The target was the Mce-associated membrane protein from Amycolatopsis.

Target sequence: MKAMTRIAAFLAAVATASAAWFGYSWWDASNDDGVARATVREEALQVGRQAVAALTTLDYRQAEQGYQNWLNLSGGALHDELARDREGGLGRIGQAKTVTTGRVVDAAVTEVDSGGGTAEVIASVELEVRPEGGEAVTKHNRFRAGLNRTPDGWRVTSLGQVPVTDTGKR

Starting nanobody, numbered sequentially along the chain: EVQLVESGGGLVQPGRSLTLSCAASGIASVFTRDGWYRQAPGKQRELVAAIDGVFTNYADSVKGRFTISRDNAKNSIYLQMNSLRPEDTALYYCARDDFFFEFHDYWGQGTQVTVSS

All structures and effects on binding described here came from computational prediction and are plausible estimates, not measurements.

The first variant changed the binder's phenylalanine 99 to methionine in CDR3, where the ring had rested against the target's Thr56, Leu127 and Phe143. Predicted binding was weaker, and the starting design remained the current lead. The variant could not be placed reliably, but a flexible chain may have been a poor substitute for a flat ring.

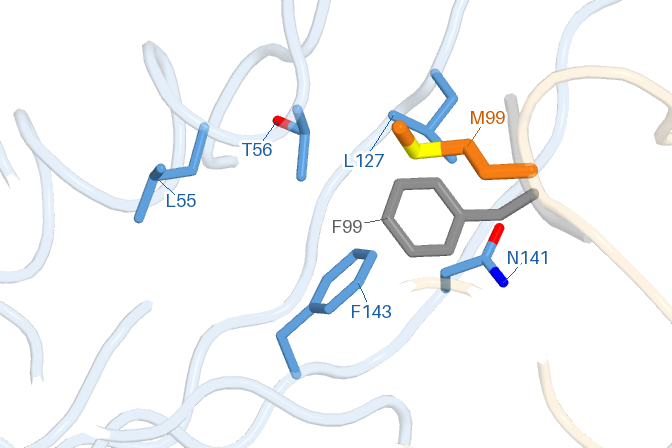
Phenylalanine 99 to methionine, with the old side chain gray, the new one orange, and target residues including Thr56, Leu127 and Phe143 blue. In every panel, a dashed line is a polar contact in that particular model; some don't hold up in repeat predictions, and the text doesn't count them.

In CDR1, arginine 33 to glutamate reversed the charge of a residue that only grazed the target's Gln161 and Asp166. Predicted affinity hardly moved, and the replacement was not kept. The glutamate just brushed target Gln161 and Arg170, suggesting that neither charge contributed much.

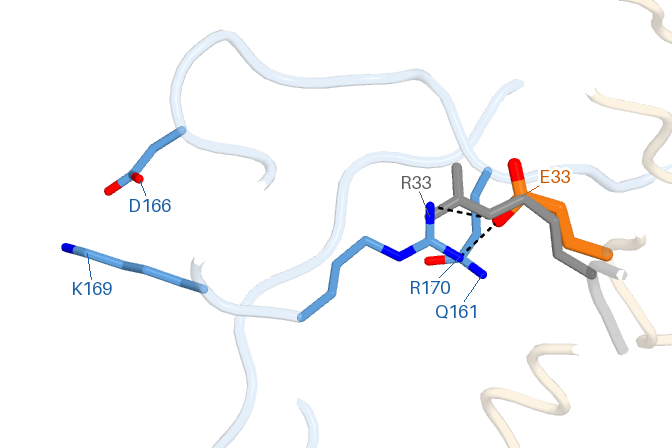
Arginine 33 to glutamate, near target Gln161, Asp166 and Arg170.

Aspartate 52 to arginine, in CDR2, was paired with phenylalanine 99 to tyrosine. The aspartate had touched target Gly160 and hydrogen-bonded to the Gln161 backbone, while the phenylalanine met target Thr56, Leu127 and Phe143. Predicted affinity fell. No dependable pose emerged, and this variant alone could not show which replacement was responsible.

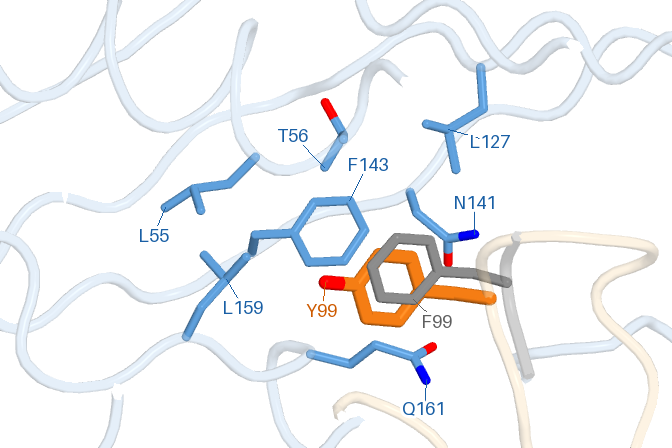
Phenylalanine 99 to tyrosine, with target Thr56, Leu127 and Phe143.

Phenylalanine 100 to serine altered a CDR3 residue nestled among the target's Thr56, Thr57, Leu58, Trp70 and Thr100. The result was weaker predicted binding. The complex was too uncertain to read, though a small polar side chain probably could not fill this partly hydrophobic pocket.

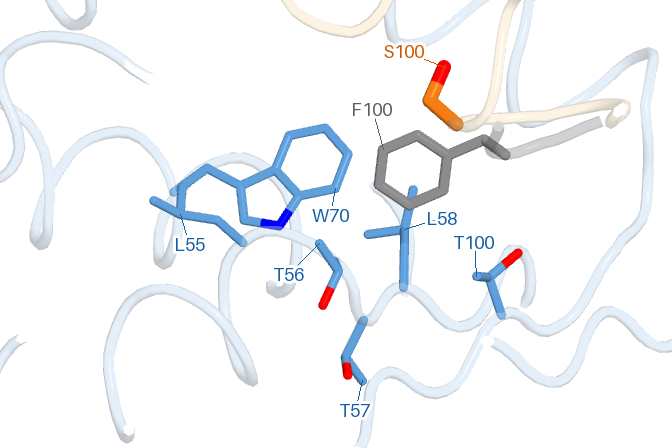
Phenylalanine 100 to serine, among target Thr56, Leu58, Trp70 and Thr100.

Another variant combined arginine 33 to alanine with phenylalanine 100 to leucine. The arginine had skimmed target Gln161 and Asp166, and the ring had occupied the pocket beside target Trp70. Predicted affinity rose, making this the current lead.

Binder Ala33 settled against target Gln161, while Leu100 touched target Thr56, Trp70 and Thr100 and made a backbone hydrogen bond to that last residue. Elsewhere, binder Leu47 reached target Pro163, and binder Asp97 formed a salt bridge with target Lys139. Smaller nonpolar side chains may have allowed closer seating, but neither replacement could be credited alone.

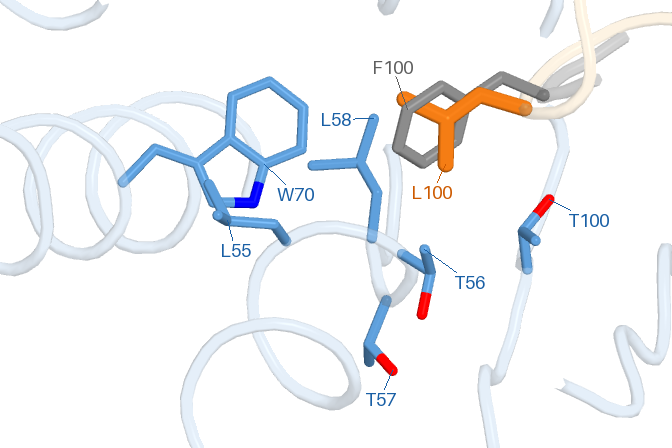
Phenylalanine 100 to leucine, beside target Thr56, Trp70 and Thr100.

In CDR2, asparagine 57 to aspartate changed a residue in light contact with target Pro163. Predicted binding was much stronger, and the variant became the current lead. Asp57 lay against that proline and formed a salt bridge with target Arg144, while binder Leu47 gained contact with target Thr165. Because asparagine and aspartate are nearly the same shape, the new charge pairing was the likely cause.

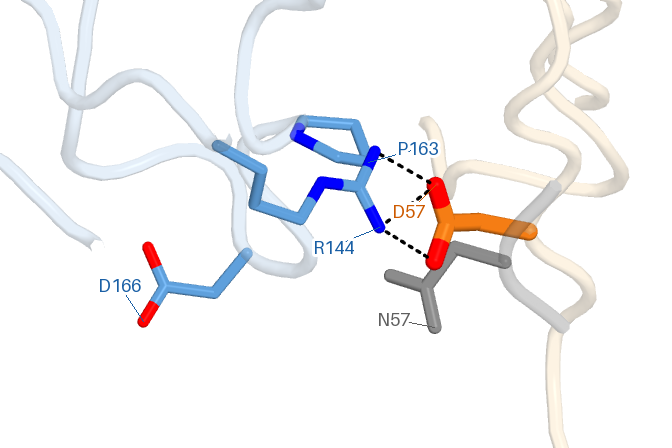
Asparagine 57 to aspartate, with target Arg144, Pro163 and Asp166.

Alanine 33 to leucine came together with phenylalanine 103 to tryptophan in CDR3. In the current lead, the alanine scarcely reached target Gln161, and the phenylalanine leaned on target Val129 and Pro131. Predicted affinity was about the same, so neither was carried forward. Leu33 contacted target Gln161 and Pro163, Trp103 moved to target Lys139, and binder Ile27 met target Arg92. Gains and losses may have balanced.

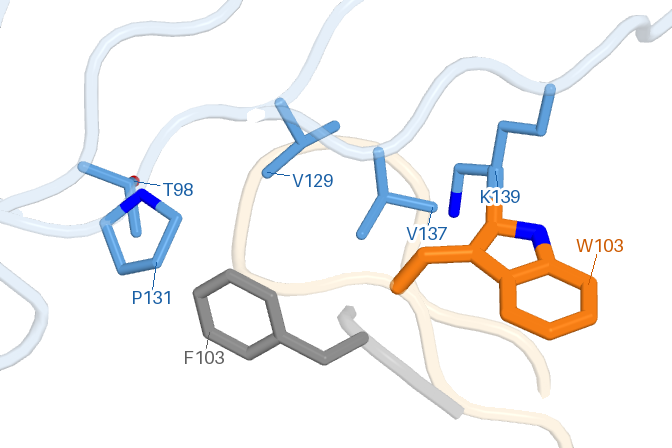
Phenylalanine 103 to tryptophan, near target Val129, Pro131 and Lys139.

Glutamate 102 to serine shortened a CDR3 residue that made only glancing contact with target Val129 and Lys139. Predicted affinity decreased sharply. The serine found no stable partner and the binder shifted, with its Phe31 leaving target Trp70 and Leu159 for Leu78 and Glu81. The glutamate's sparse contacts did not explain so large a loss, although it may have supported the loop's shape.

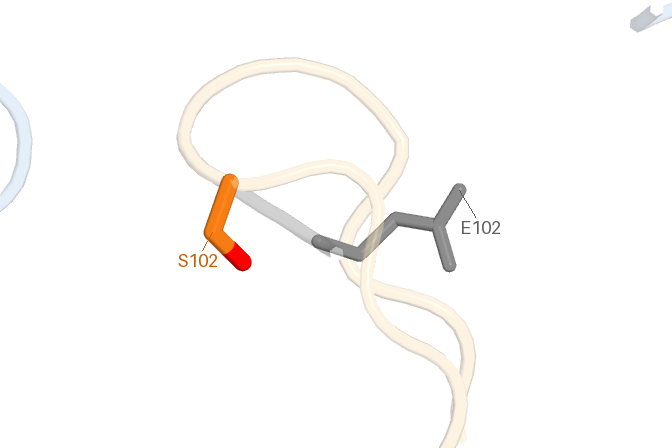
Glutamate 102 to serine, with the previous binder overlaid on the new pose.

Aspartate 52 to tyrosine put a ring where the acid had touched target Gly160 and bonded to the Gln161 backbone. Predicted binding was essentially unchanged, and the current lead stood. Tyr52 spread along target residues Gly160 to Pro163 and hydrogen-bonded to Arg144. However, the old backbone bond disappeared and binder Asp57 lost contact with target Pro163, perhaps cancelling the benefit.

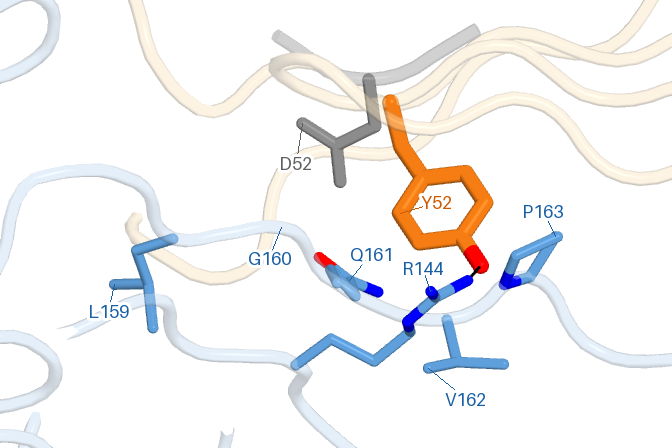
Aspartate 52 to tyrosine, alongside target Arg144, Gly160, Gln161 and Pro163.

Aspartate 52 to serine replaced the same residue next to target Gly160 and Gln161. Predicted affinity increased, and this variant took over as the current lead. Ser52 preserved the hydrogen bond to the target's Gln161 backbone and fitted against both residues, while binder Ala33 also closed in on that glutamine. A small hydroxyl-bearing side chain plausibly supplied the bond without the cost of burying a charge or accommodating a ring.

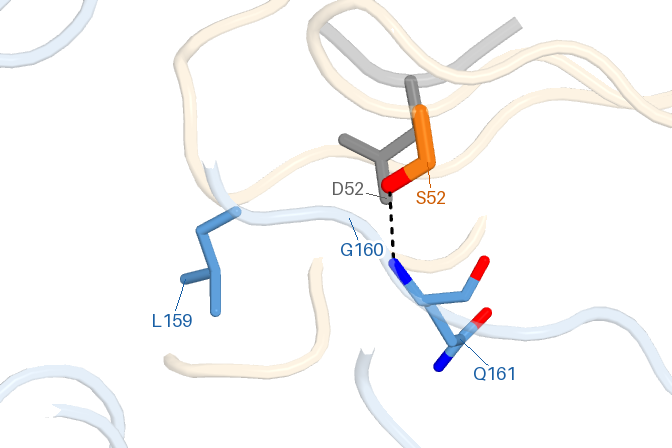
Aspartate 52 to serine, beside target Leu159, Gly160 and Gln161.

Next, aspartate 57 to tryptophan accompanied phenylalanine 101 to tryptophan. The aspartate had paired with target Arg144 and touched Pro163, and the CDR3 phenylalanine had lain against target Leu58, Arg92, Ile93 and Ala96. Together they weakened predicted binding. Trp57 kept the proline contact but had no salt bridge, while Trp101 exchanged target Ile93 for Thr98. Losing the charge pair was a plausible cause, though the two effects were not separated.

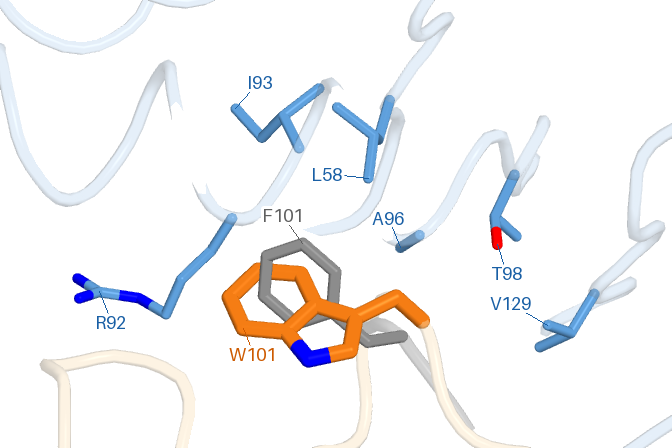
Phenylalanine 101 to tryptophan, among target Leu58, Arg92, Ile93 and Ala96.

Phenylalanine 99 to tyrosine was then made alone, at a ring that now contacted target Phe143 and Gln161. Predicted affinity held steady, and phenylalanine was retained. Tyrosine kept both contacts, so the added hydroxyl seemed tolerated. This pointed toward binder Arg52 as the problem in the earlier pair, although the surrounding design had since changed.

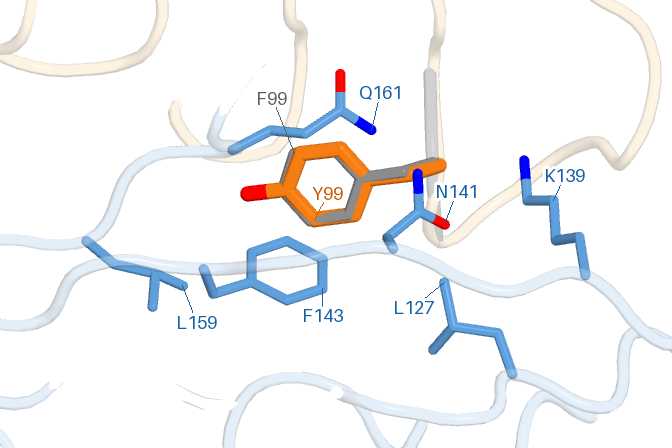
Phenylalanine 99 to tyrosine, near target Phe143 and Gln161.

Serine 29 to tyrosine enlarged a CDR1 residue that had just reached target Glu81. There was a fall in predicted affinity. The ring brushed target residues including Tyr67, Trp70 and Ile93 without settling firmly, and binder Val30 lost contact with target Leu78. The extra bulk may have disturbed its neighbour while offering little in return.

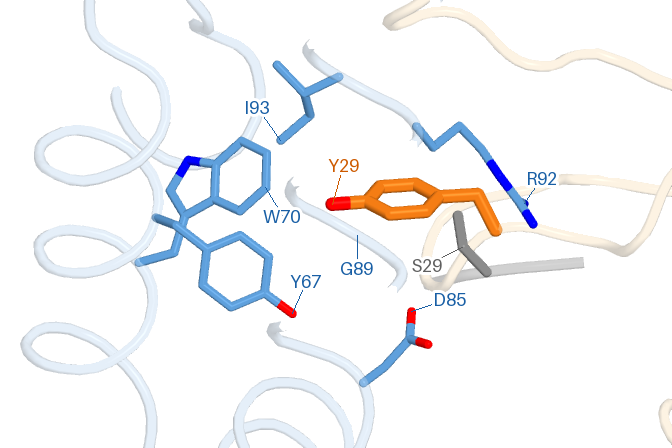
Serine 29 to tyrosine, with target Tyr67, Trp70, Asp85 and Ile93.

Phenylalanine 99 to arginine and phenylalanine 101 to aspartate were introduced together. The first ring had met target Phe143 and Gln161, and the second target Leu58, Arg92, Ile93 and Ala96. Predicted binding was far weaker. Arg99 still touched target Phe143 and bonded to the Leu55 backbone, but Asp101 retained only target Ala96. The pose shifted, taking binder Leu47, Ala50 and Asp57 off target Pro163. Charges probably suited these largely nonpolar surfaces poorly, though each one's share was unknown.

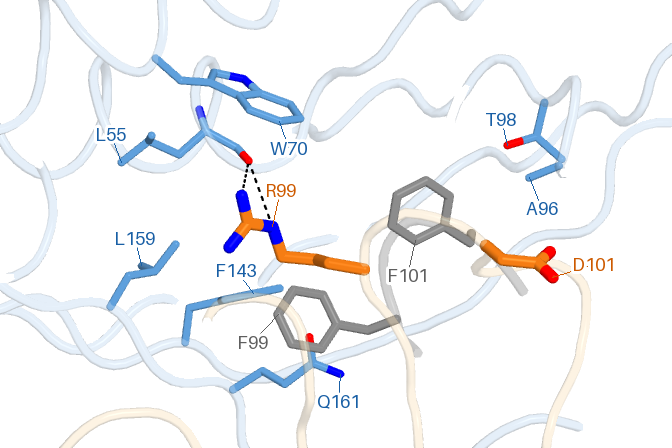
Phenylalanine 99 to arginine and phenylalanine 101 to aspartate, with target Leu55, Ala96 and Phe143.

Valine 30 to phenylalanine was combined with leucine 100 to tryptophan. The CDR1 valine had rested on target Leu78 and Glu81, while the leucine touched target Thr56, Leu58 and Trp70 and bonded through its backbone to Thr100. Predicted affinity fell steeply. In a shifted pose, Phe30 met target Leu82 and Asp85, Trp100 met target Leu55 and Leu159, and binder Asp97 lost its salt bridge. One or both rings were probably too large for the previous fit.

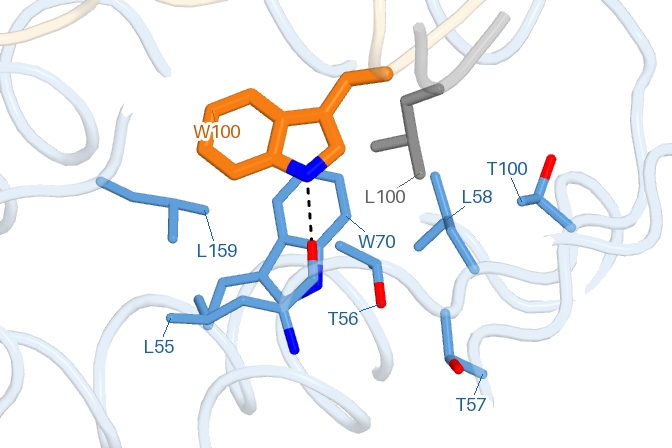
Leucine 100 to tryptophan, among target Leu55, Thr56, Trp70 and Leu159.

Phenylalanine 99 to aspartate placed an acid where the ring had touched target Phe143 and Gln161. Predicted affinity decreased. Asp99 formed a salt bridge with target Lys139 and a hydrogen bond to Asn141, but the Phe143 contact vanished and binder Leu100 lost target Trp70. The new polar bonds apparently did not repay the loss of aromatic packing.

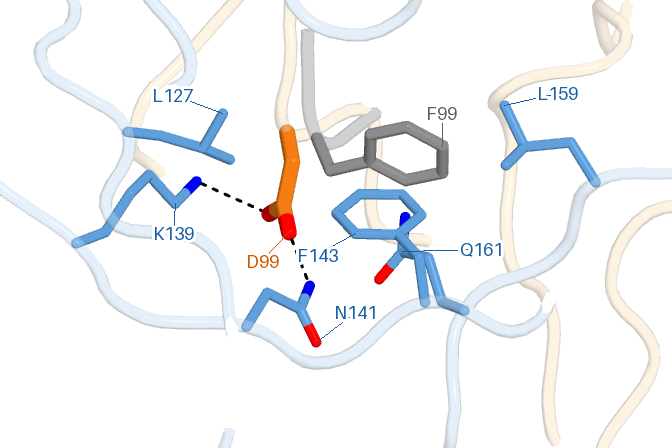
Phenylalanine 99 to aspartate, near target Lys139, Asn141 and Phe143.

Aspartate 98 to threonine changed a CDR3 residue that had only skimmed target Arg92. Predicted binding stayed much the same, and the replacement was left out. The threonine made no lasting target contact, consistent with a side chain that contributed little to the interface.

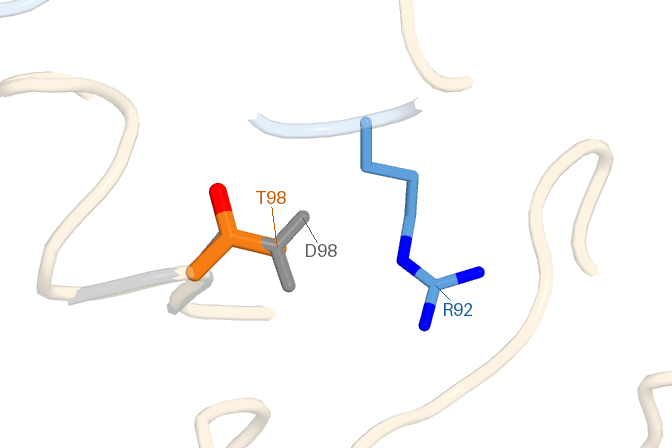
Aspartate 98 to threonine, near target Arg92.

The best design overall carried arginine 33 to alanine, aspartate 52 to serine, asparagine 57 to aspartate and phenylalanine 100 to leucine. Its predicted binding was much stronger than that of the start, and its interface was modelled with confidence.

Its sequence: EVQLVESGGGLVQPGRSLTLSCAASGIASVFTADGWYRQAPGKQRELVAAISGVFTDYADSVKGRFTISRDNAKNSIYLQMNSLRPEDTALYYCARDDFLFEFHDYWGQGTQVTVSS

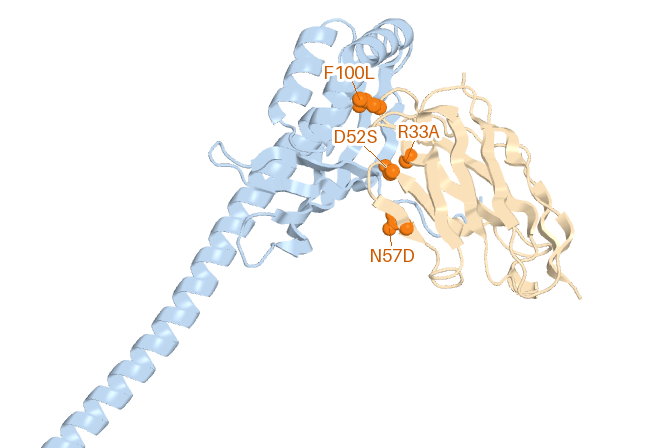
The whole final complex, with the target pale blue, the binder pale orange and side chains that differ from the start as orange spheres.

Against this target, the predictions favored a hydrophobic CDR3 core: an aromatic ring at binder position 99 against target Phe143, leucine at 100 beside target Trp70, and phenylalanine at 101 against target Leu58 and Ile93. The preferences for Leu100 and Phe101, like that for Ala33, rested on paired replacements. In CDR1, Val30 and Phe31 extended the nonpolar contact across target Trp70, Leu78 and Leu82.

Around that core, the predictions favored well-placed polar groups. The clearest was aspartate at binder position 57 facing target Arg144, followed by a small neutral hydrogen-bonding residue at 52 beside the target's Gln161 backbone. Binder Asp97 paired with target Lys139, and Glu102 was worth keeping despite its modest contacts.

The changes to avoid were loss of the ring at binder position 99, serine at 100 or 102, tyrosine at 29, and probably arginine at 52. Paired enlargements at 30 and 100, or at 57 and 101, also weakened predicted binding. Touching more of the target did not by itself raise predicted affinity.